# Reading a nanobody interface through its substitutions

A proline sits in a surface loop of our target, a stress-response A/B barrel domain-containing protein from Actinomycetospora. Nearby lie a helix and a strand, and a nanobody is modelled against all three. Every structure and binding effect here is computed rather than measured.

Target: MAVTHVVTFSWVEGTSAATVEGILANLQEWIDRKEGLEGLTAWQAGPDLGVNEGNASFAVSASFTDRDAYLRYRDHPEHKKIIAEQIAPLIAARSAVQFEH

Starting nanobody: QVQLVESGGGPVEAGGSLRLSCAASGRTFDKLDFAWFRQAPGKEREFLSVLLATGKSRSIADSVKGRFTMSRDPAKITVYLQMNGLKPEDTAVYYCAARRALDSLDELVGRREFDWGQGTQVTVSS

Numbering runs sequentially along each chain, not by an antibody scheme. Substitutions are always in the binder, and each mutant is compared with the parent, the best design so far.

## 1. L108M

L108, in CDR3, rests against target I91, A93 and R94. With methionine adopted, the binder is predicted to hold about as before, so the parent stays. M108 trades R94 for A92, apparently an even exchange between similar hydrophobic side chains.

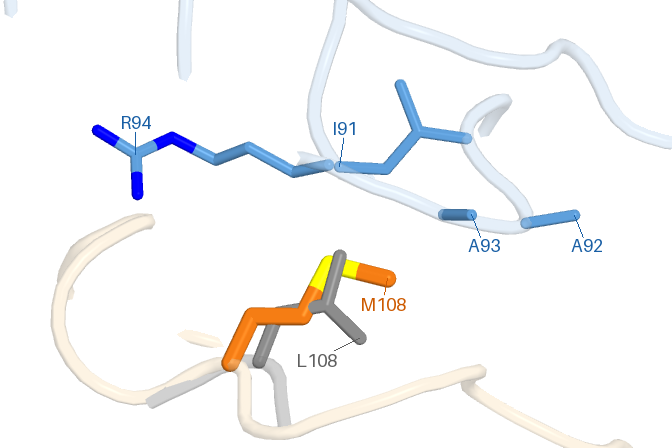
L108M beside target I91, A92, A93 and R94, with the old side chain gray, the new orange and the target blue. In every panel, a dashed line is a polar contact in that particular model; the discussion ignores those that don't recur across predictions.

## 2. L102K and R111L

In CDR3, L102 touches target A88 and R111 touches A92. This mutant is flagged as probably far looser than the parent. It has no reliable placement, so we cannot tell whether adding one charge or removing another matters more.

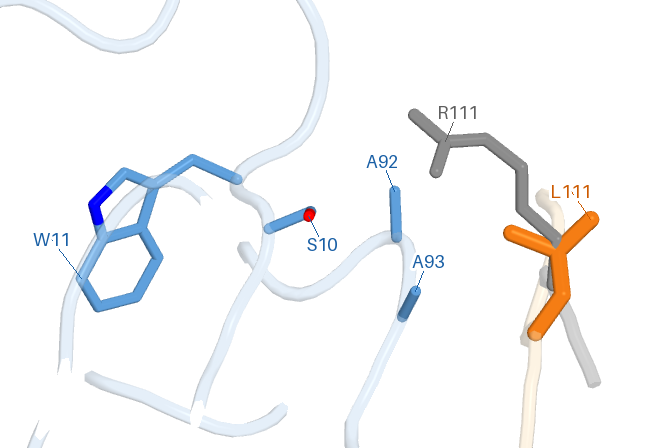
R111L near target S10, W11, A92 and A93.

## 3. L108I and R111G

Both original residues lie along target residues I91 to R94. Evaluated together, the substitutions badly hurt predicted binding and leave the pose uncertain. Loss of R111 is shared with the previous mutant, making it a suspect, though neither isolates it.

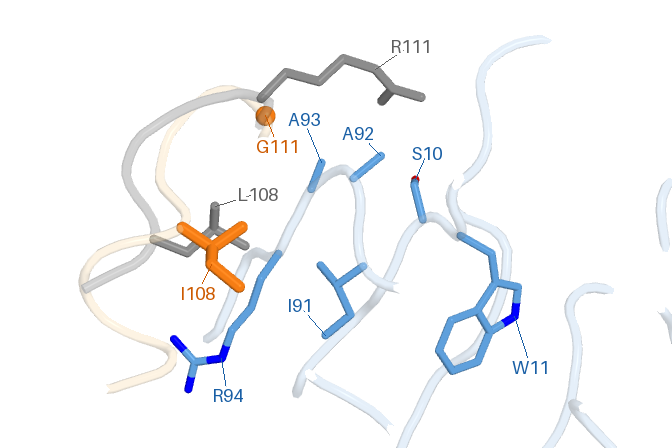
L108I and R111G near target W11 and I91 to R94.

## 4. L102G and L105I

L102 touches target A88, while CDR3's L105 nestles among F9, I83, A88, I91 and R94. Predicted binding goes down, and no dependable pose emerges. Glycine might loosen the loop, or isoleucine might fit poorly.

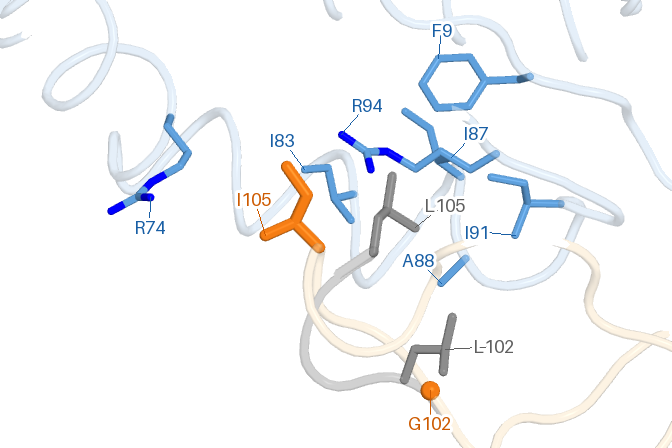
L102G and L105I near target F9, I83, A88 and R94.

## 5. G110Y

G110, in CDR3, only grazes target A92 and A93. With tyrosine there, the binder is expected to hold far more loosely. Its placement is unresolved, but the loop may need glycine's small size or backbone freedom.

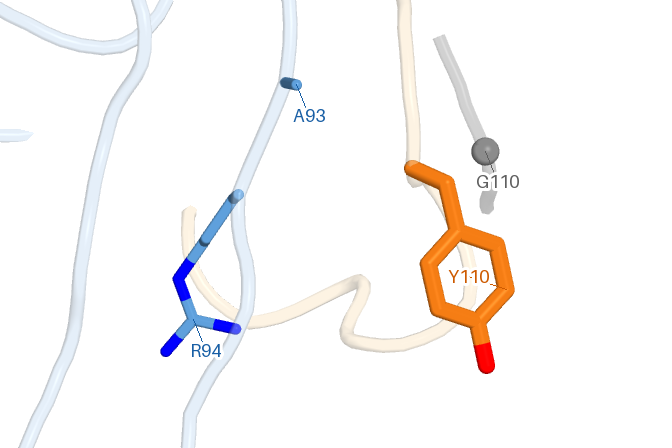
G110Y near target A93 and R94.

## 6. R58L and D106E

R58, in CDR2, leans on target Q86, and CDR3's D106 forms a salt bridge with R94. This mutant is probably tighter and becomes the parent. L58 meets the target's loop proline, P89, while E106 only brushes R74 and R94. Leucine against a nonpolar ring is a plausible gain, but the substitutions are not tested separately.

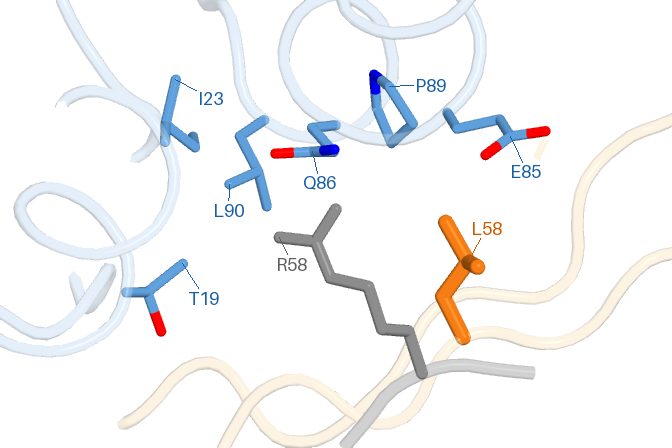
R58L near target Q86, P89 and L90.

## 7. L105I

In the new parent, L105 contacts target F9, I83, I87, A88, I91 and R94. Isoleucine neither helps nor hurts predicted binding, and the parent stays. It loses I87 and A88 but keeps the rest. This tolerance casts suspicion on L102G in mutant 4, although the parents differ.

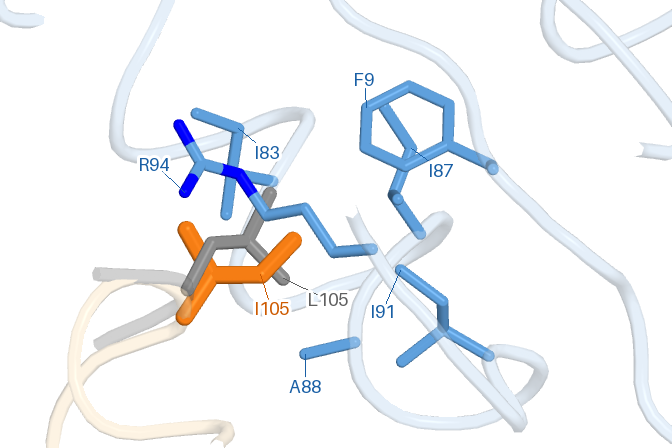
L105I among target F9, I83, I87, A88, I91 and R94.

## 8. G110L and F114V

G110 now makes a backbone hydrogen bond with target R94, and CDR3's F114 covers V12. Predicted binding drops sharply, with no trustworthy pose. Crowding at 110 would echo G110Y, but shrinking F114 could also cost packing.

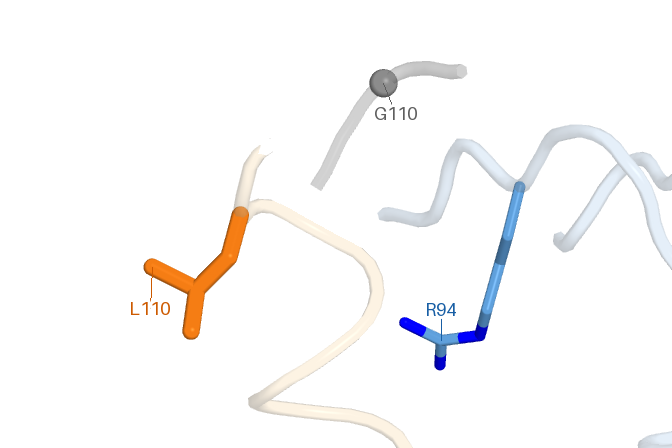
G110L near target R94, with the mutant laid onto the parent's pose.

## 9. R99Y and R112N

These CDR3 arginines hydrogen-bond to the target backbone, R99 at P89 and I91, R112 at A88 and A92. With both replaced, the binder is expected to be far looser and cannot be placed reliably. Arginine can donate to several carbonyls at once, which the replacements probably cannot reproduce.

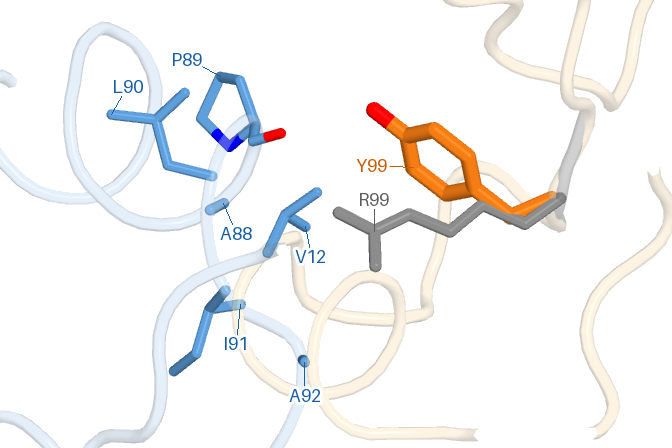
R99Y near target A88 to A92, with the mutant laid onto the parent's pose.

## 10. D33N and R112M

D33, in CDR1, has no lasting target contact, while R112 bonds to target A88 and A92. This mutant is flagged as probably tighter and becomes the parent. N33 grazes P89, and M112 keeps only the backbone-to-backbone bond with A92. Binder E106 gains a salt bridge with R94. Shedding charges beside a nonpolar loop may help, and arginine at 112 appears dispensable here.

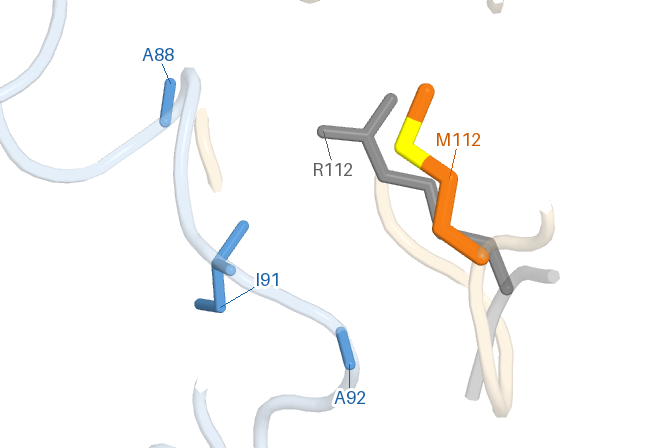
R112M beside target A88, I91 and A92.

## 11. L105Q and G110V

L105 fills the hydrophobic patch around target F9, and G110 skims A92 to R94. The pair hurts predicted binding. Q105 leaves the patch and merely brushes K80, V110 makes no stable contact, and binder E106 loses its salt bridge. Either a polar group at 105 or bulk at 110 could be responsible.

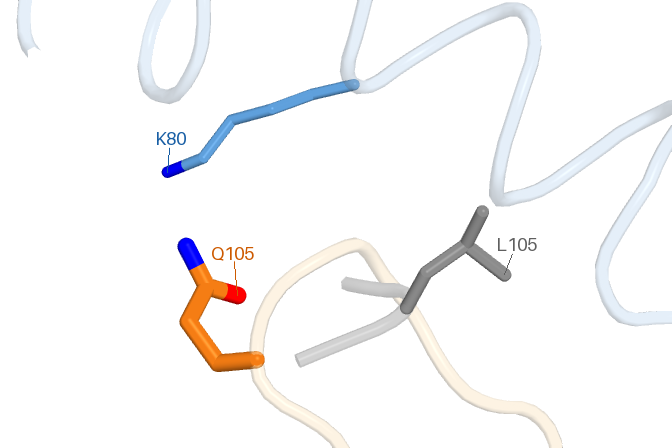
L105Q near target K80, with the parent laid onto the mutant's pose.

## 12. L105F

L105 again starts in the patch of target F9, I83 and I87. With phenylalanine, predicted binding stays put, as does the parent. F105 keeps all of leucine's partners, though contacts shift elsewhere. The patch seems to accept several hydrophobic shapes without rewarding extra size.

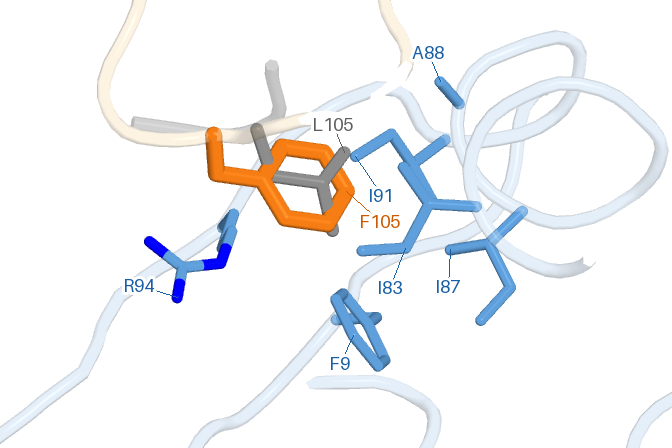
L105F among target F9, I83, I87, A88, I91 and R94.

## 13. L108I

L108 lies against target I91, A93 and R94. Once isoleucine is adopted, the binder is predicted to hold more tightly, and this becomes the parent. I108 gives up A93, but binder D103 gains a salt bridge with K80 and L105 a backbone hydrogen bond to R94. Branching near the backbone may settle CDR3, which methionine apparently does not. The result also points toward R111G as the trouble in mutant 3, on an earlier parent.

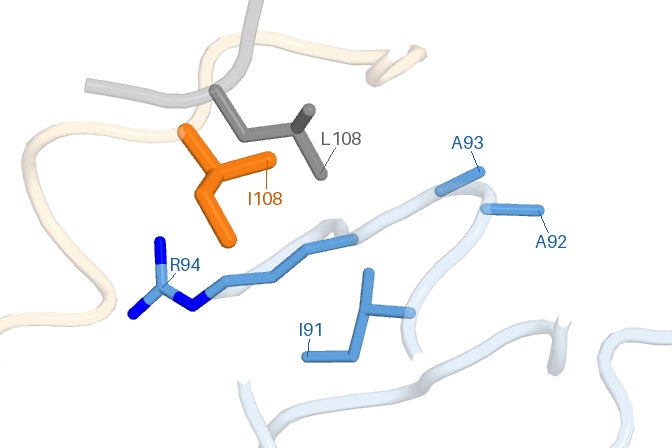
L108I beside target I91, A92, A93 and R94.

## 14. T54S

T54, in CDR2, makes no regular contact with the target. The mutant is probably indistinguishable from the parent, which stays. Serine also stands clear, so the lost methyl group seems to matter little.

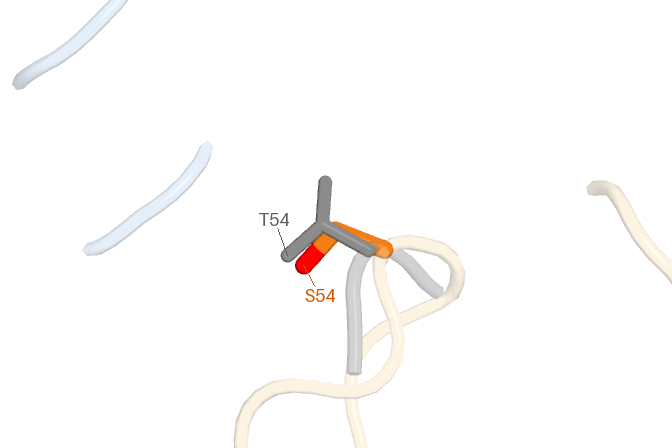
T54S, with no target residue close enough to draw.

## 15. L52T and D103E

L52, in CDR2, touches target E85 and P89, while CDR3's D103 pairs with K80. Together the substitutions leave computed binding about level, and neither is kept. T52 retains P89, and binder N33 and V50 gain contacts with P89 and L90 respectively. The longer E103 loses the salt bridge, so gains and losses may cancel.

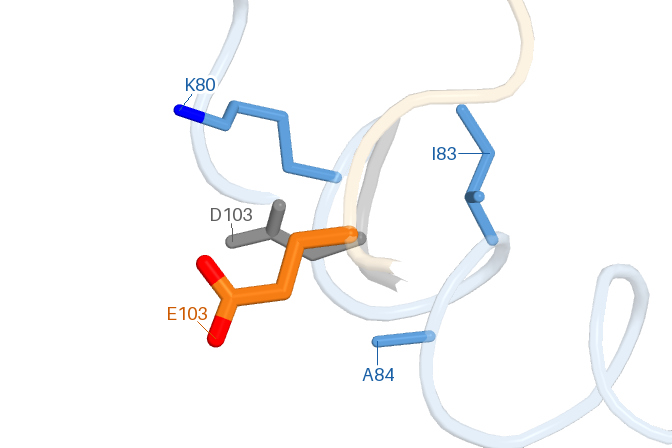
D103E near target K80, I83 and A84.

## 16. L52T and T54S

L52 again starts against target E85 and P89, with T54 away from the surface. Predicted binding goes up, giving a new parent. T52 keeps P89, binder N33 joins it, and V50 reaches P89 and L90. A smaller residue at 52 may let its neighbours close in, this time with D103 retained. T54S is neutral alone, but a joint effect remains possible.

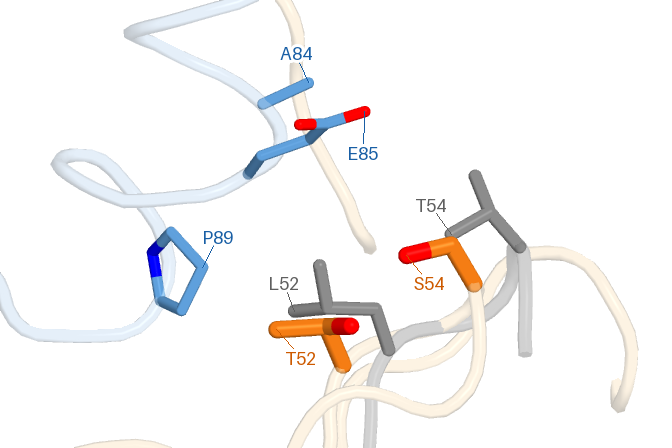
L52T and T54S near target A84, E85 and P89.

## 17. K56S and R99S

K56, in CDR2, forms a salt bridge with target E85, and R99 bonds to the backbone of A88, P89 and I91. With two serines, the binder is expected to hold far more loosely. S56 hardly reaches E85, S99 loses steady contact, and binder T52 and L58 come off P89. Serine is probably too short for either job, though the blame cannot be divided.

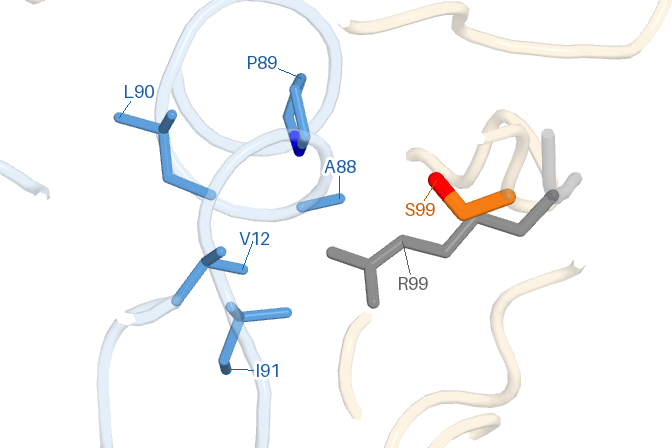
R99S near target V12 and A88 to I91.

## 18. L58I and S104G

L58 covers target P89 and L90, while CDR3's S104 grazes K80 and I83. This mutant is probably no different in binding, so the parent stays. I58 keeps only P89, and G104 just brushes I83. Binder N33 and V50 also lose loop contacts, and the contacts do not explain why this costs so little.

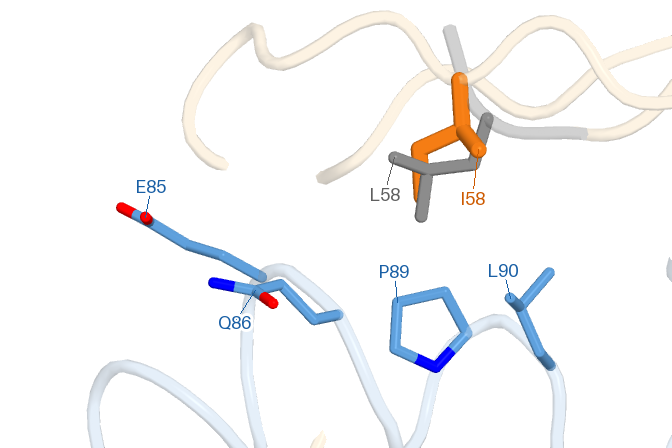
L58I near target E85, Q86, P89 and L90.

## What this target wants

The best design is mutant 16, carrying D33N, L52T, T54S, R58L, D106E, L108I and R112M. It is predicted to bind far better than the start, with a confidently modelled interface.

Final nanobody: QVQLVESGGGPVEAGGSLRLSCAASGRTFDKLNFAWFRQAPGKEREFLSVLTASGKSLSIADSVKGRFTMSRDPAKITVYLQMNGLKPEDTAVYYCAARRALDSLEEIVGRMEFDWGQGTQVTVSS

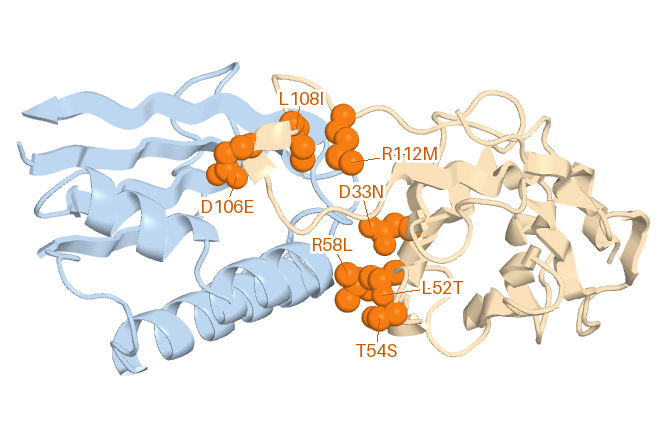
The final complex, with the target pale blue, the binder pale orange and substituted side chains as orange spheres.

The predictions favor uncharged packing around target P89 and L90, from binder N33, V50, T52 and L58, while F37, F47 and F114 cover target V12. The patch around target F9 and I83 suits a hydrophobic residue at 105, whether leucine, isoleucine or phenylalanine. Isoleucine is preferred at 108, against target I91 and R94.

They also favor keeping R99 to hydrogen-bond the target's loop backbone, and three salt bridges: binder K56 to target E85, D103 to K80 and E106 to R94. Binder G110 and M112 bond backbone to backbone with target R94 and A92.

Above all, the predictions argue against replacing G110 with a bulkier residue. Replacing R99, R111, L102, K56 or F114, or making 105 polar, also looks risky, although each of those warnings comes only from paired substitutions.